The target is a plasmid stabilization protein from Novosphingobium.

Target sequence: MGMTGSEPDVWTIIRKPKAIDDLAAIWLYLAEHGDDLADRWIDRIDEGVGRLAEYPKAGAGRAILADDLRVWPVPPYLILYRLDESARIVDILRIVDGRRDVGKLLT

Starting nanobody, numbered sequentially along the chain: QVQLVETGGGLVQPGGSLRLSCTASGFFFAFSRMNWVRQAPGKGLEWLSGIRGILGNTYYADSVKGRFTISRDNAKNTLYLQMNSLQPDDTAVYFCAKSRPGGKAGEGDISGLAYWGQGTQVTVSS

Predicted complex (target, then binder):
Amino acid sequence: MGMTGSEPDVWTIIRKPKAIDDLAAIWLYLAEHGDDLADRWIDRIDEGVGRLAEYPKAGAGRAILADDLRVWPVPPYLILYRLDESARIVDILRIVDGRRDVGKLLT
Amino acid sequence: QVQLVETGGGLVQPGGSLRLSCTASGFFFAFSRMNWVRQAPGKGLEWLSGIRGILGNTYYADSVKGRFTISRDNAKNTLYLQMNSLQPDDTAVYFCAKSRPGGKAGEGDISGLAYWGQGTQVTVSS
């Protein structure tokens, strides 16, 4: 087992309960305009979340909102997350409409 | 990194029943459109059934309608296929598959399935 030629693996995404609740609310809102539309948006958001496994530091702007918080956009939505670098985990905390006051959501 | 792992395959006699499970990770399972597909020996892929996420609408190919039931447990990130009245021509490898982003569950279109499990063997014989 001495060979070290393996590439580093992607990070593990953890989808926290509040993010799941946020996504349910987004789905319900969009479904007023069609279930297929709502499903497509959920897929787009989840695809954006999944990219953080390969690019965990892609999000920026954390200093404005809270320590260790990062923001990754899937417009008009924002994915709020944090990193656990020692465990190589991306914690998906919230998924919010970017036109809302994000600071209030963290308080 | 989407992962889908099927279990529950095996040998069963004609007229018997089996329940397949598919454990999912790496995506928001509760909102995803999920499917079962099979491949019989020497044949192409056959879409069998699909289920939507939140609303849970279910869809079936004519070949299995009335005998197979798709269901999901979103709390366990698990998709199920209950197969009843199995016959020898149900012998196949059964795959769990997630629909392509933006695709529709239950439309019978194999090309709309982006992520696949490794499959589980079901054999129906005396």
């Amino acid at each position: 087992m001495g060979m070290t030629g393996s590439e580093p693996d992607v990070w593990t995404i953890i989808r926290k309960p509040k993010a799941i609740d946020d996504l349910a609310a987004i789905w319900l809102y969009l479904a007023e305009h069609g279930d297929d539309l709502a499903d497509r948006w959920i897929d787009r958001i989840d695809e954006g979340v999944g990219r953080l496994a390969e690019y965990p530091k892609a999000g920026a702007g954390r200093a404005i909102l809270a320590d260790d918080l990062r923001v990754w956009p899937v417009p008009p939505y924002l994915i709020l997350y944090r990193l656990d670098e020692s465990a190589r985990i991306v914690d998906i905390l919230r998924i919010v409409d970017g036109r809302r006051d994000v600071g209030k959501l963290l308080t | 990194q989407v992962q889908l792992v099927e279990t529950g395959g095996g040998l069963v006699q004609p007229g018997g029943s089996l329940r397949l499970s598919c454990t999912a990770s790496g995506f928001f399972f509760a909102f995803s459109r999920m499917n079962w597909v099979r491949q019989a020996p020497g044949k192409g892929l056959e879409w069998l059934s699909g289920i939507r996420g939140i609303l849970g609408n279910t869809y079936y190919a004519d070949s299995v309608k009335g005998r197979f039931t798709i269901s999901r447990d979103n709390a366990k990130n698990t998709l199920y296929l209950q197969m009843n009245s199995l016959q020898p021509d149900d012998t196949a490898v059964y795959f769990c598959a997630k629909s392509r982003p933006g695709g529709k569950a239950g439309e019978g279109d194999i090309s709309g399935l982006a992520y696949w499990g490794q499959g589980t063997q079901v054999t129906v014989s005396s």

All structures and binding effects described here are computed predictions rather than measurements.

The first step changes the binder's Phe31 to Leu and Arg33 to Ala, both in CDR1, and the modelled interaction gets weaker. In the starting design, Phe31 rests against target Leu23, Ala24 and Ile42, while Arg33 forms salt bridges with target Asp39 and Asp43. The variant cannot be placed reliably on the target. The smaller hydrophobic side chain, the missing charge or both could be responsible, and neither substitution is kept.

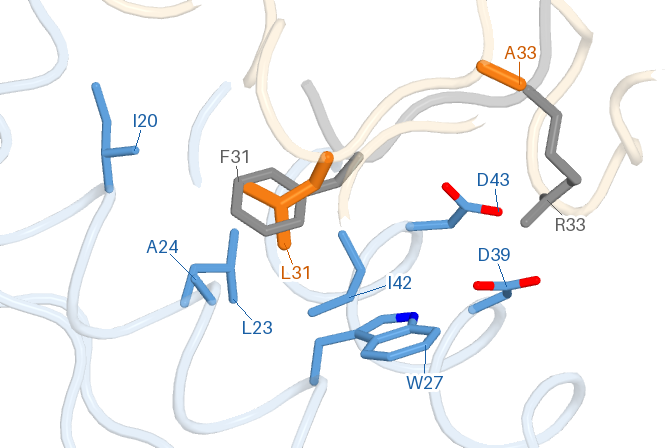
Binder Phe31 to Leu and Arg33 to Ala, with old side chains in gray, new ones in orange, and target residues including Leu23, Asp39, Ile42 and Asp43 in blue. These views use one predicted model apiece and draw its polar contacts as dashes; only those that persist from model to model count as bonds in the text.

Changing Phe27 to Gln in the binder's CDR1 brings a predicted loss. The original ring only grazes target Arg15 and Asp46, and the glutamine variant has no dependable bound model, so the contacts do not explain the result. The starting design remains the running best.

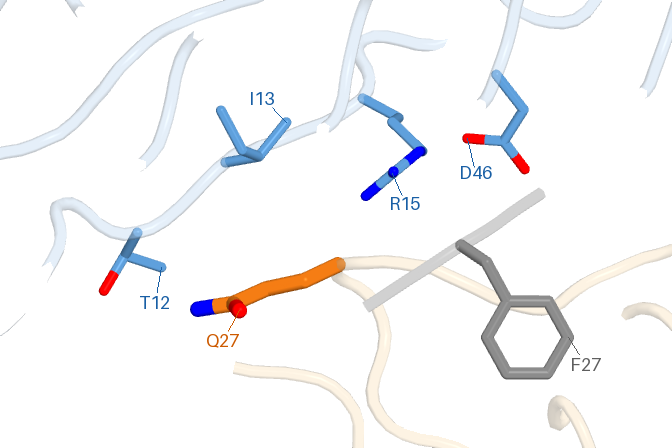
Binder Phe27 to Gln, overlaid on the earlier design's pose, with target Thr12, Ile13, Arg15 and Asp46.

At the same binder position, Phe27 to Asp also reduces predicted binding. A carboxylate could in principle pair with target Arg15 or be repelled by target Asp46, but the variant's placement is too uncertain to tell. Since both a neutral and a charged polar replacement fare worse, the ring may help shape CDR1. Phe27 stays.

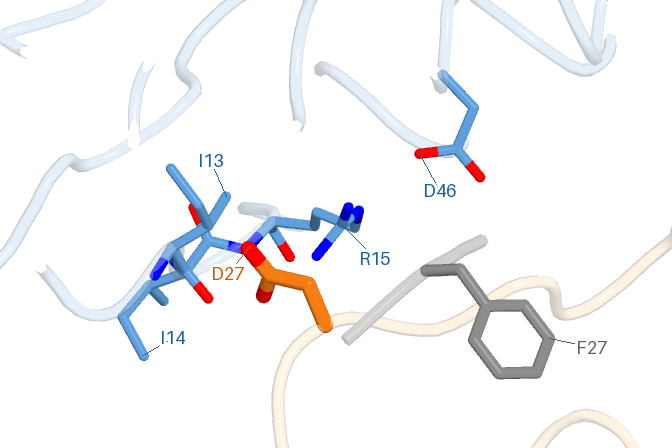
Binder Phe27 to Asp, overlaid on the earlier design's pose, with target Ile13, Ile14, Arg15 and Asp46.

With Leu55 to Arg in the binder's CDR2, the modelled interface improves. Leucine lies against target Trp27 and Asp35, and arginine preserves both contacts while adding a salt bridge to Asp35. The likely advantage is that its long side chain can still cover the aromatic surface while its charged tip complements the acid. This variant becomes the running best.

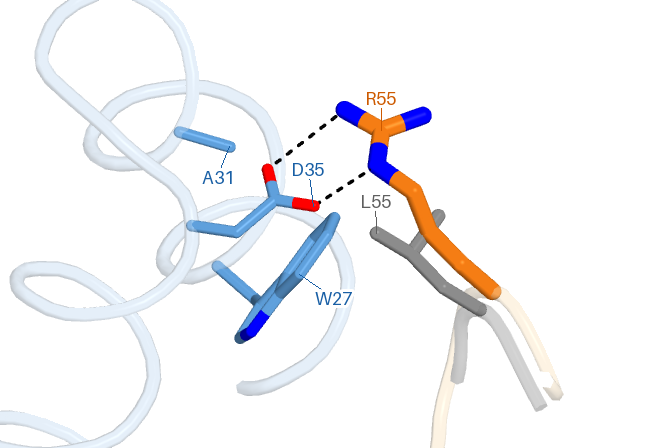
Binder Leu55 to Arg beside target Trp27, Ala31 and Asp35.

The next step combines Gly26 to Ala with Phe31 to Arg in CDR1, and the predicted loss is large. In the running best, the backbone of binder Gly26 hydrogen-bonds to target Arg15, and Phe31 covers target Ile20, Leu23, Ala24 and Ile42. No reliable complex emerges for the variant. Burying a charge on that nonpolar patch is a plausible cause, although the alanine may contribute. Both substitutions are dropped.

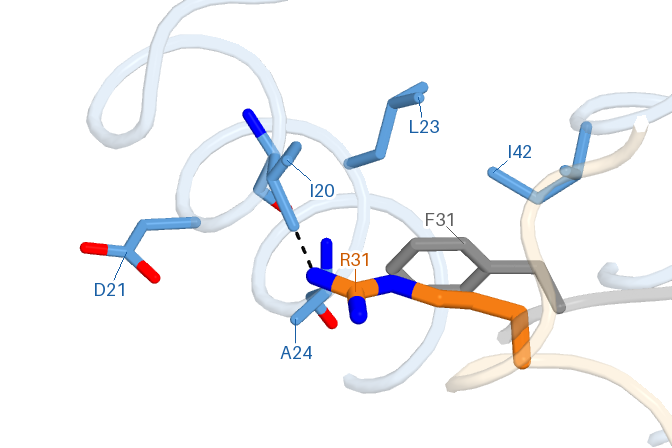
Binder Phe31 to Arg with target Ile20, Asp21, Leu23, Ala24 and Ile42.

Substituting the binder's Phe31 to Ile leaves predicted binding about the same. Isoleucine still reaches target Leu23 and Ile42 but gives up Ile20 and Ala24. Elsewhere, binder Phe28 picks up target Ala19, and binder Ile54 picks up target Ala24 and Leu28. These neighbors may compensate for the smaller hydrophobic side chain. The running best retains Phe31.

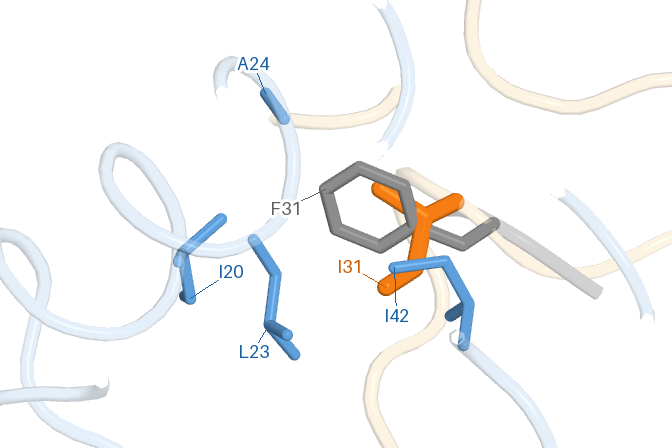
Binder Phe31 to Ile with target Ile20, Leu23, Ala24 and Ile42.

After Gly26 to Gln in CDR1, the modelled interaction is essentially unchanged. The binder's backbone hydrogen bond to target Arg15 gives way to a glancing contact with the same residue. This suggests that the bond is dispensable and that the position can accommodate a flexible side chain. With no gain, the substitution is not carried forward.

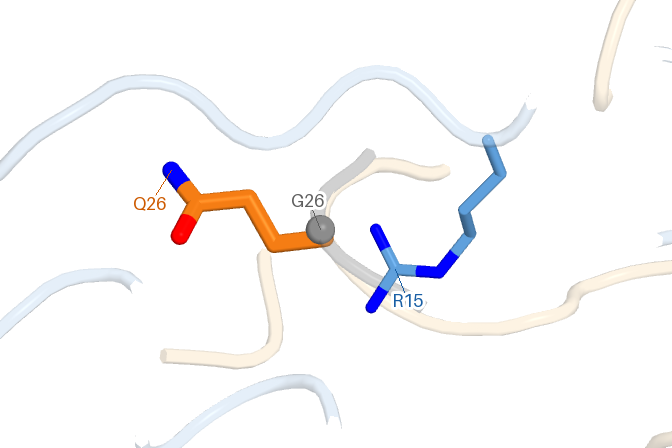
Binder Gly26 to Gln beside target Arg15.

When the binder's CDR1 takes Phe28 to Arg, the modelled interface deteriorates sharply. Phenylalanine nestles among target Arg15, Ile20, Leu23, Asp46 and Ile95, and its backbone hydrogen-bonds to Asp46. The arginine variant has no trustworthy binding geometry. Despite the nearby acid, a cation probably fits poorly among aliphatic side chains and next to the target's own arginine. Phe28 is retained.

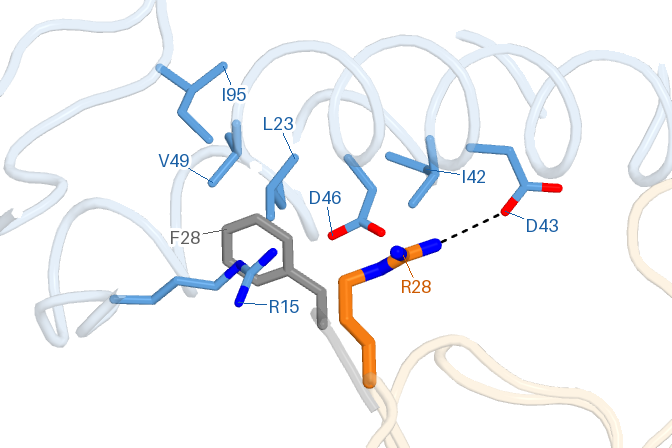
Binder Phe28 to Arg among target residues including Arg15, Leu23, Asp46, Val49 and Ile95.

Pairing Phe28 to Glu with Ile54 to Leu makes the modelled interaction much weaker. Beforehand, binder Phe28 fills its largely hydrophobic site and Ile54, in CDR2, leans on target Trp27; afterward, the binder's position is uncertain. Isoleucine to leucine is a conservative change, so suspicion falls on the charge at position 28, but this step does not separate the two. Neither is kept.

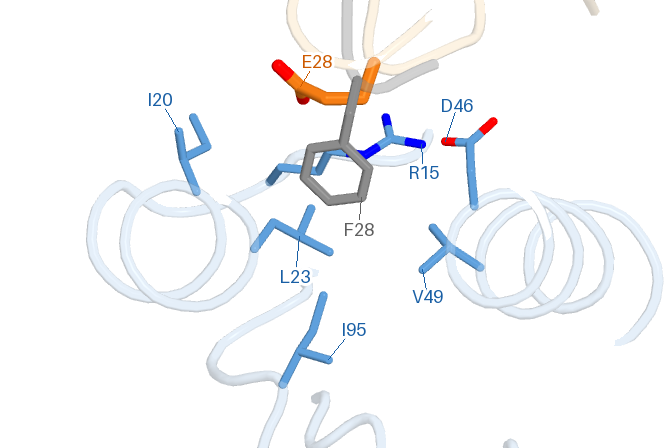
Binder Phe28 to Glu with target Arg15, Ile20, Leu23, Asp46, Val49 and Ile95.

In the binder's CDR3, Gly103 to Ala together with Ile110 to Val gives a predicted gain. Neither position touches the target consistently, before or after, but binder Pro101 now also meets target Glu47. The effect therefore appears indirect: alanine restricts the backbone more than glycine, and valine could alter how the loop packs. Neither can be credited alone, and both enter the running best.

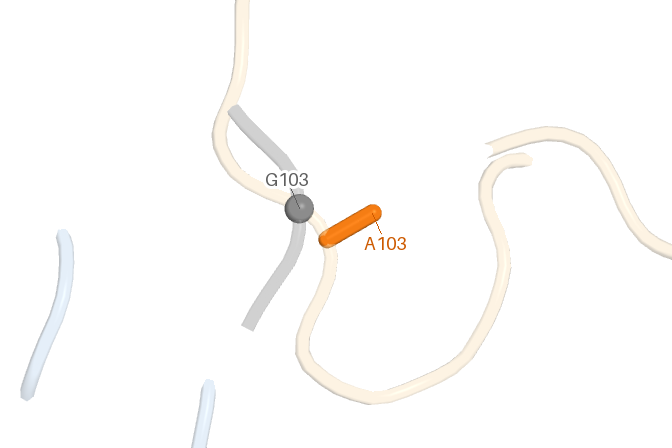
Binder Gly103 to Ala, with no target residue near enough to be drawn.

The following step makes Phe28 to Tyr and Ile54 to Met, and predicted binding holds roughly level. Binder Tyr28 reproduces the phenylalanine's contacts with target Arg15, Ile20, Leu23, Asp46, Val49 and Ile95, including the backbone hydrogen bond to Asp46. Methionine, like isoleucine, sits against target Trp27. Similar chemistry and unchanged partners are consistent with the outcome, and the pair is not adopted.

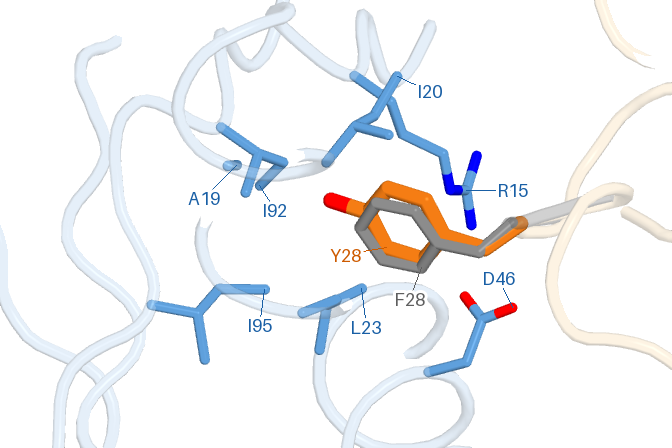
Binder Phe28 to Tyr among target residues including Arg15, Ile20, Leu23, Asp46 and Ile95.

Ile54 to Asp in the binder's CDR2 causes a large predicted loss. Isoleucine offers target Trp27 a nonpolar surface, whereas the aspartate variant yields no credible bound arrangement. A short, strongly hydrated carboxylate is probably a poor partner for the indole ring, and nearby target Asp35 may repel it. The running best is unchanged.

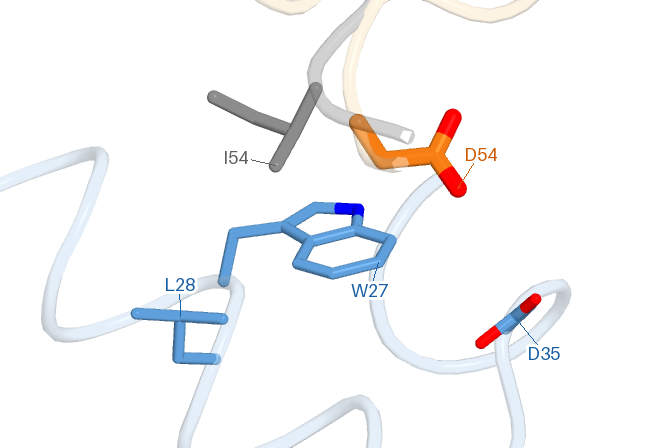
Binder Ile54 to Asp beside target Trp27, Leu28 and Asp35.

With Pro101 to Asp in the binder's CDR3, the modelled interface deteriorates. Proline fits against target Asp43 and Glu47, and aspartate trades that packing for a salt bridge to target Arg44. The ion pair apparently cannot repay the cost, which may include repulsion from the neighboring acids and a less rigid loop. Pro101 stays.

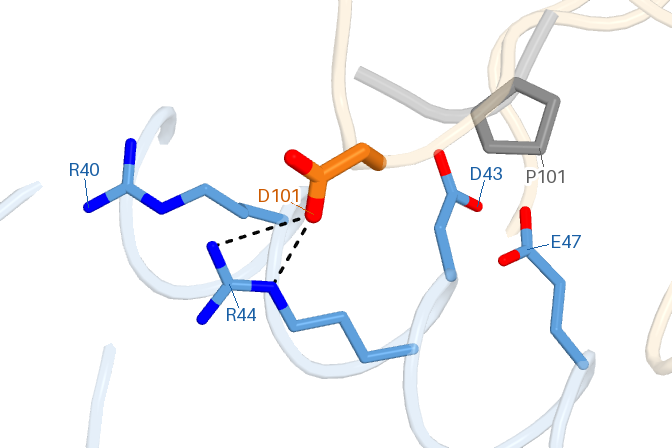
Binder Pro101 to Asp with target Arg40, Asp43, Arg44 and Glu47.

Changing both Phe28 to Leu and Phe31 to Lys greatly reduces predicted binding. Between them, these binder rings cover target Ile20, Leu23, Ala24, Ile42, Val49 and Ile95, and without them the complex cannot be modelled with confidence. Leucine supplies less surface, and lysine brings a charge to a nonpolar patch. Either could matter, and both are discarded.

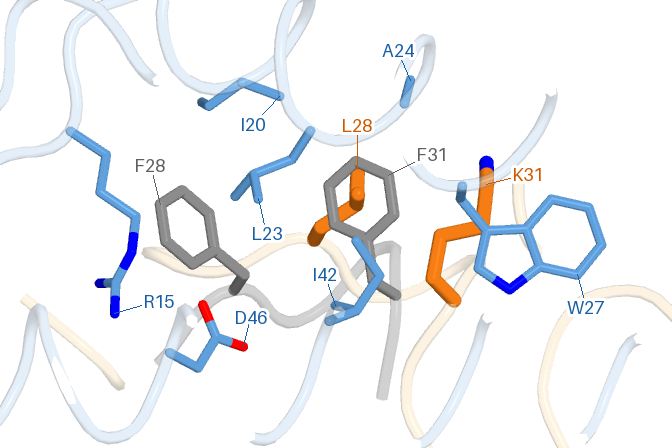
Binder Phe28 to Leu and Phe31 to Lys with target residues including Ile20, Leu23, Ala24 and Ile42.

Combining Arg33 to Ala with Ile54 to Met leaves the modelled interaction about as strong as before. Binder position 33 loses its packing against target Asp39 and its salt bridges to Asp39 and Asp43, while Met54 maintains the contact with target Trp27. A new salt bridge between binder Lys104 and target Asp36 may offset some of the loss, as may the methionine. The pair is not carried forward.

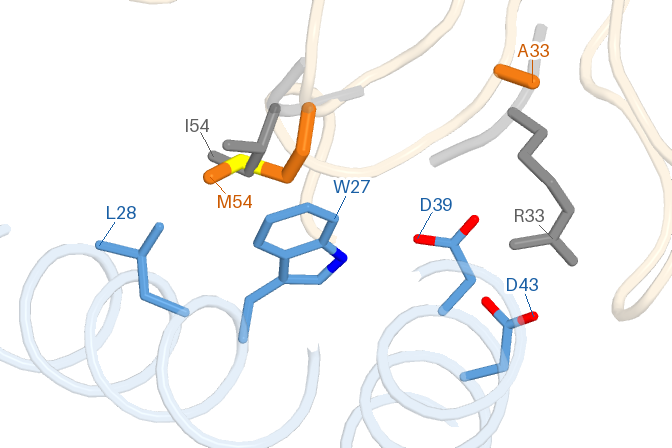
Binder Arg33 to Ala and Ile54 to Met with target Trp27, Leu28, Asp39 and Asp43.

Gly26 to Val in the binder's CDR1 produces a large predicted loss. The backbone hydrogen bond to target Arg15 survives, but in CDR3, Pro101 loses target Glu47 and Gly102 loses its backbone hydrogen bond to target Asp43. Because glutamine is tolerated here, size alone is an unlikely cause. Valine's branching next to the backbone may strain the loop and shift how the binder sits. Gly26 remains.

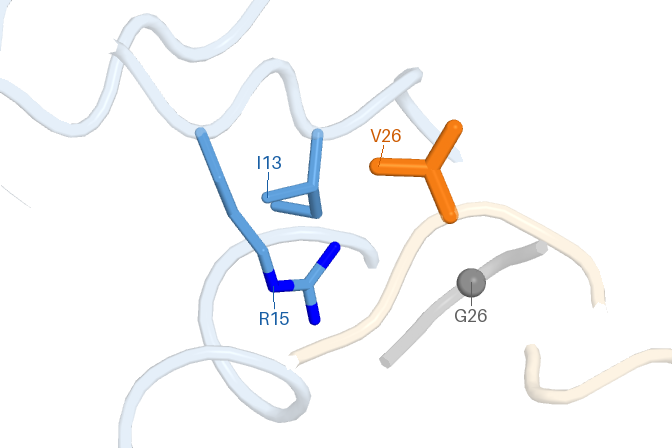
Binder Gly26 to Val beside target Ile13 and Arg15.

When Ile54 to Met is made alone, the modelled interaction gets stronger. The binder's isoleucine contacts only target Trp27, whereas methionine also reaches Leu28, plausibly because it is longer and more flexible. Met54 joins the running best. In hindsight, Phe28 to Tyr and Arg33 to Ala may each have cancelled this benefit when paired with it, although the Leu28 contact is absent from those variants and effects need not add.

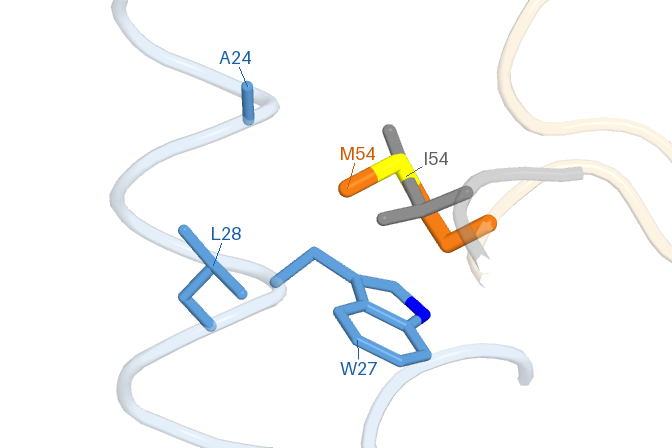
Binder Ile54 to Met with target Ala24, Trp27 and Leu28.

With Phe28 to Tyr and Arg55 to Asn together, the modelled interface deteriorates severely. Binder Tyr28 keeps most of the ring's contacts and the backbone hydrogen bond but loses target Ile95. Binder Asn55 still touches target Trp27, yet makes only a hydrogen bond to Asp35 in place of packing and a salt bridge. The earlier tolerance of tyrosine points toward the lost charge, though both substitutions may contribute. Neither is kept.

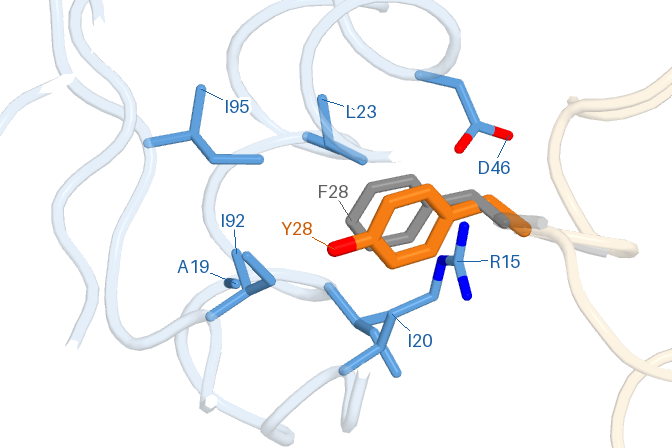
Binder Phe28 to Tyr with target residues including Arg15, Ile20, Leu23, Asp46 and Ile95.

The overall best design carries Ile54 to Met, Leu55 to Arg, Gly103 to Ala and Ile110 to Val. Its predicted binding is greatly improved over the start, and its interface is modelled with confidence.

Final sequence: QVQLVETGGGLVQPGGSLRLSCTASGFFFAFSRMNWVRQAPGKGLEWLSGIRGMRGNTYYADSVKGRFTISRDNAKNTLYLQMNSLQPDDTAVYFCAKSRPGAKAGEGDVSGLAYWGQGTQVTVSS

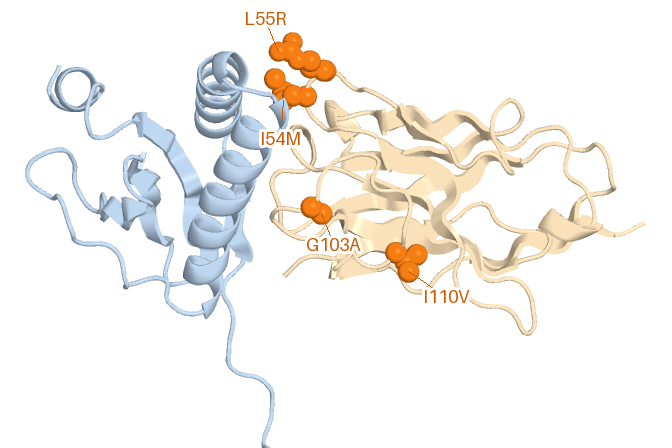
The whole final complex, with the target in pale blue, the binder in pale orange, and side chains that differ from the start as orange spheres.

Against this target, the predictions favor hydrophobic packing bordered by positive charge. In CDR1, binder Phe28 and Phe31 cover the nonpolar surface around target Ile20 and Leu23, with tyrosine at 28 or isoleucine at 31 offering no evident advantage. In CDR2, position 54 is best served by a long hydrophobic side chain against target Trp27 and Leu28, and position 55 by an arginine that pairs with target Asp35. Binder Arg33 and Arg52 engage the acidic stretch of target Asp36, Asp39 and Asp43, although neither is tested alone. In CDR3, the models favor Pro101 against target Asp43 and Glu47, the Gly102 backbone bonded to Asp43, and the binder's Ala103 and Val110 as a pair.

The predictions argue against charged residues at binder positions 28 and 31, aspartate at 54 or 101, polar replacements for Phe27, and valine at 26. They favor a new salt bridge where it adds to existing packing, as at position 55, over one that displaces it.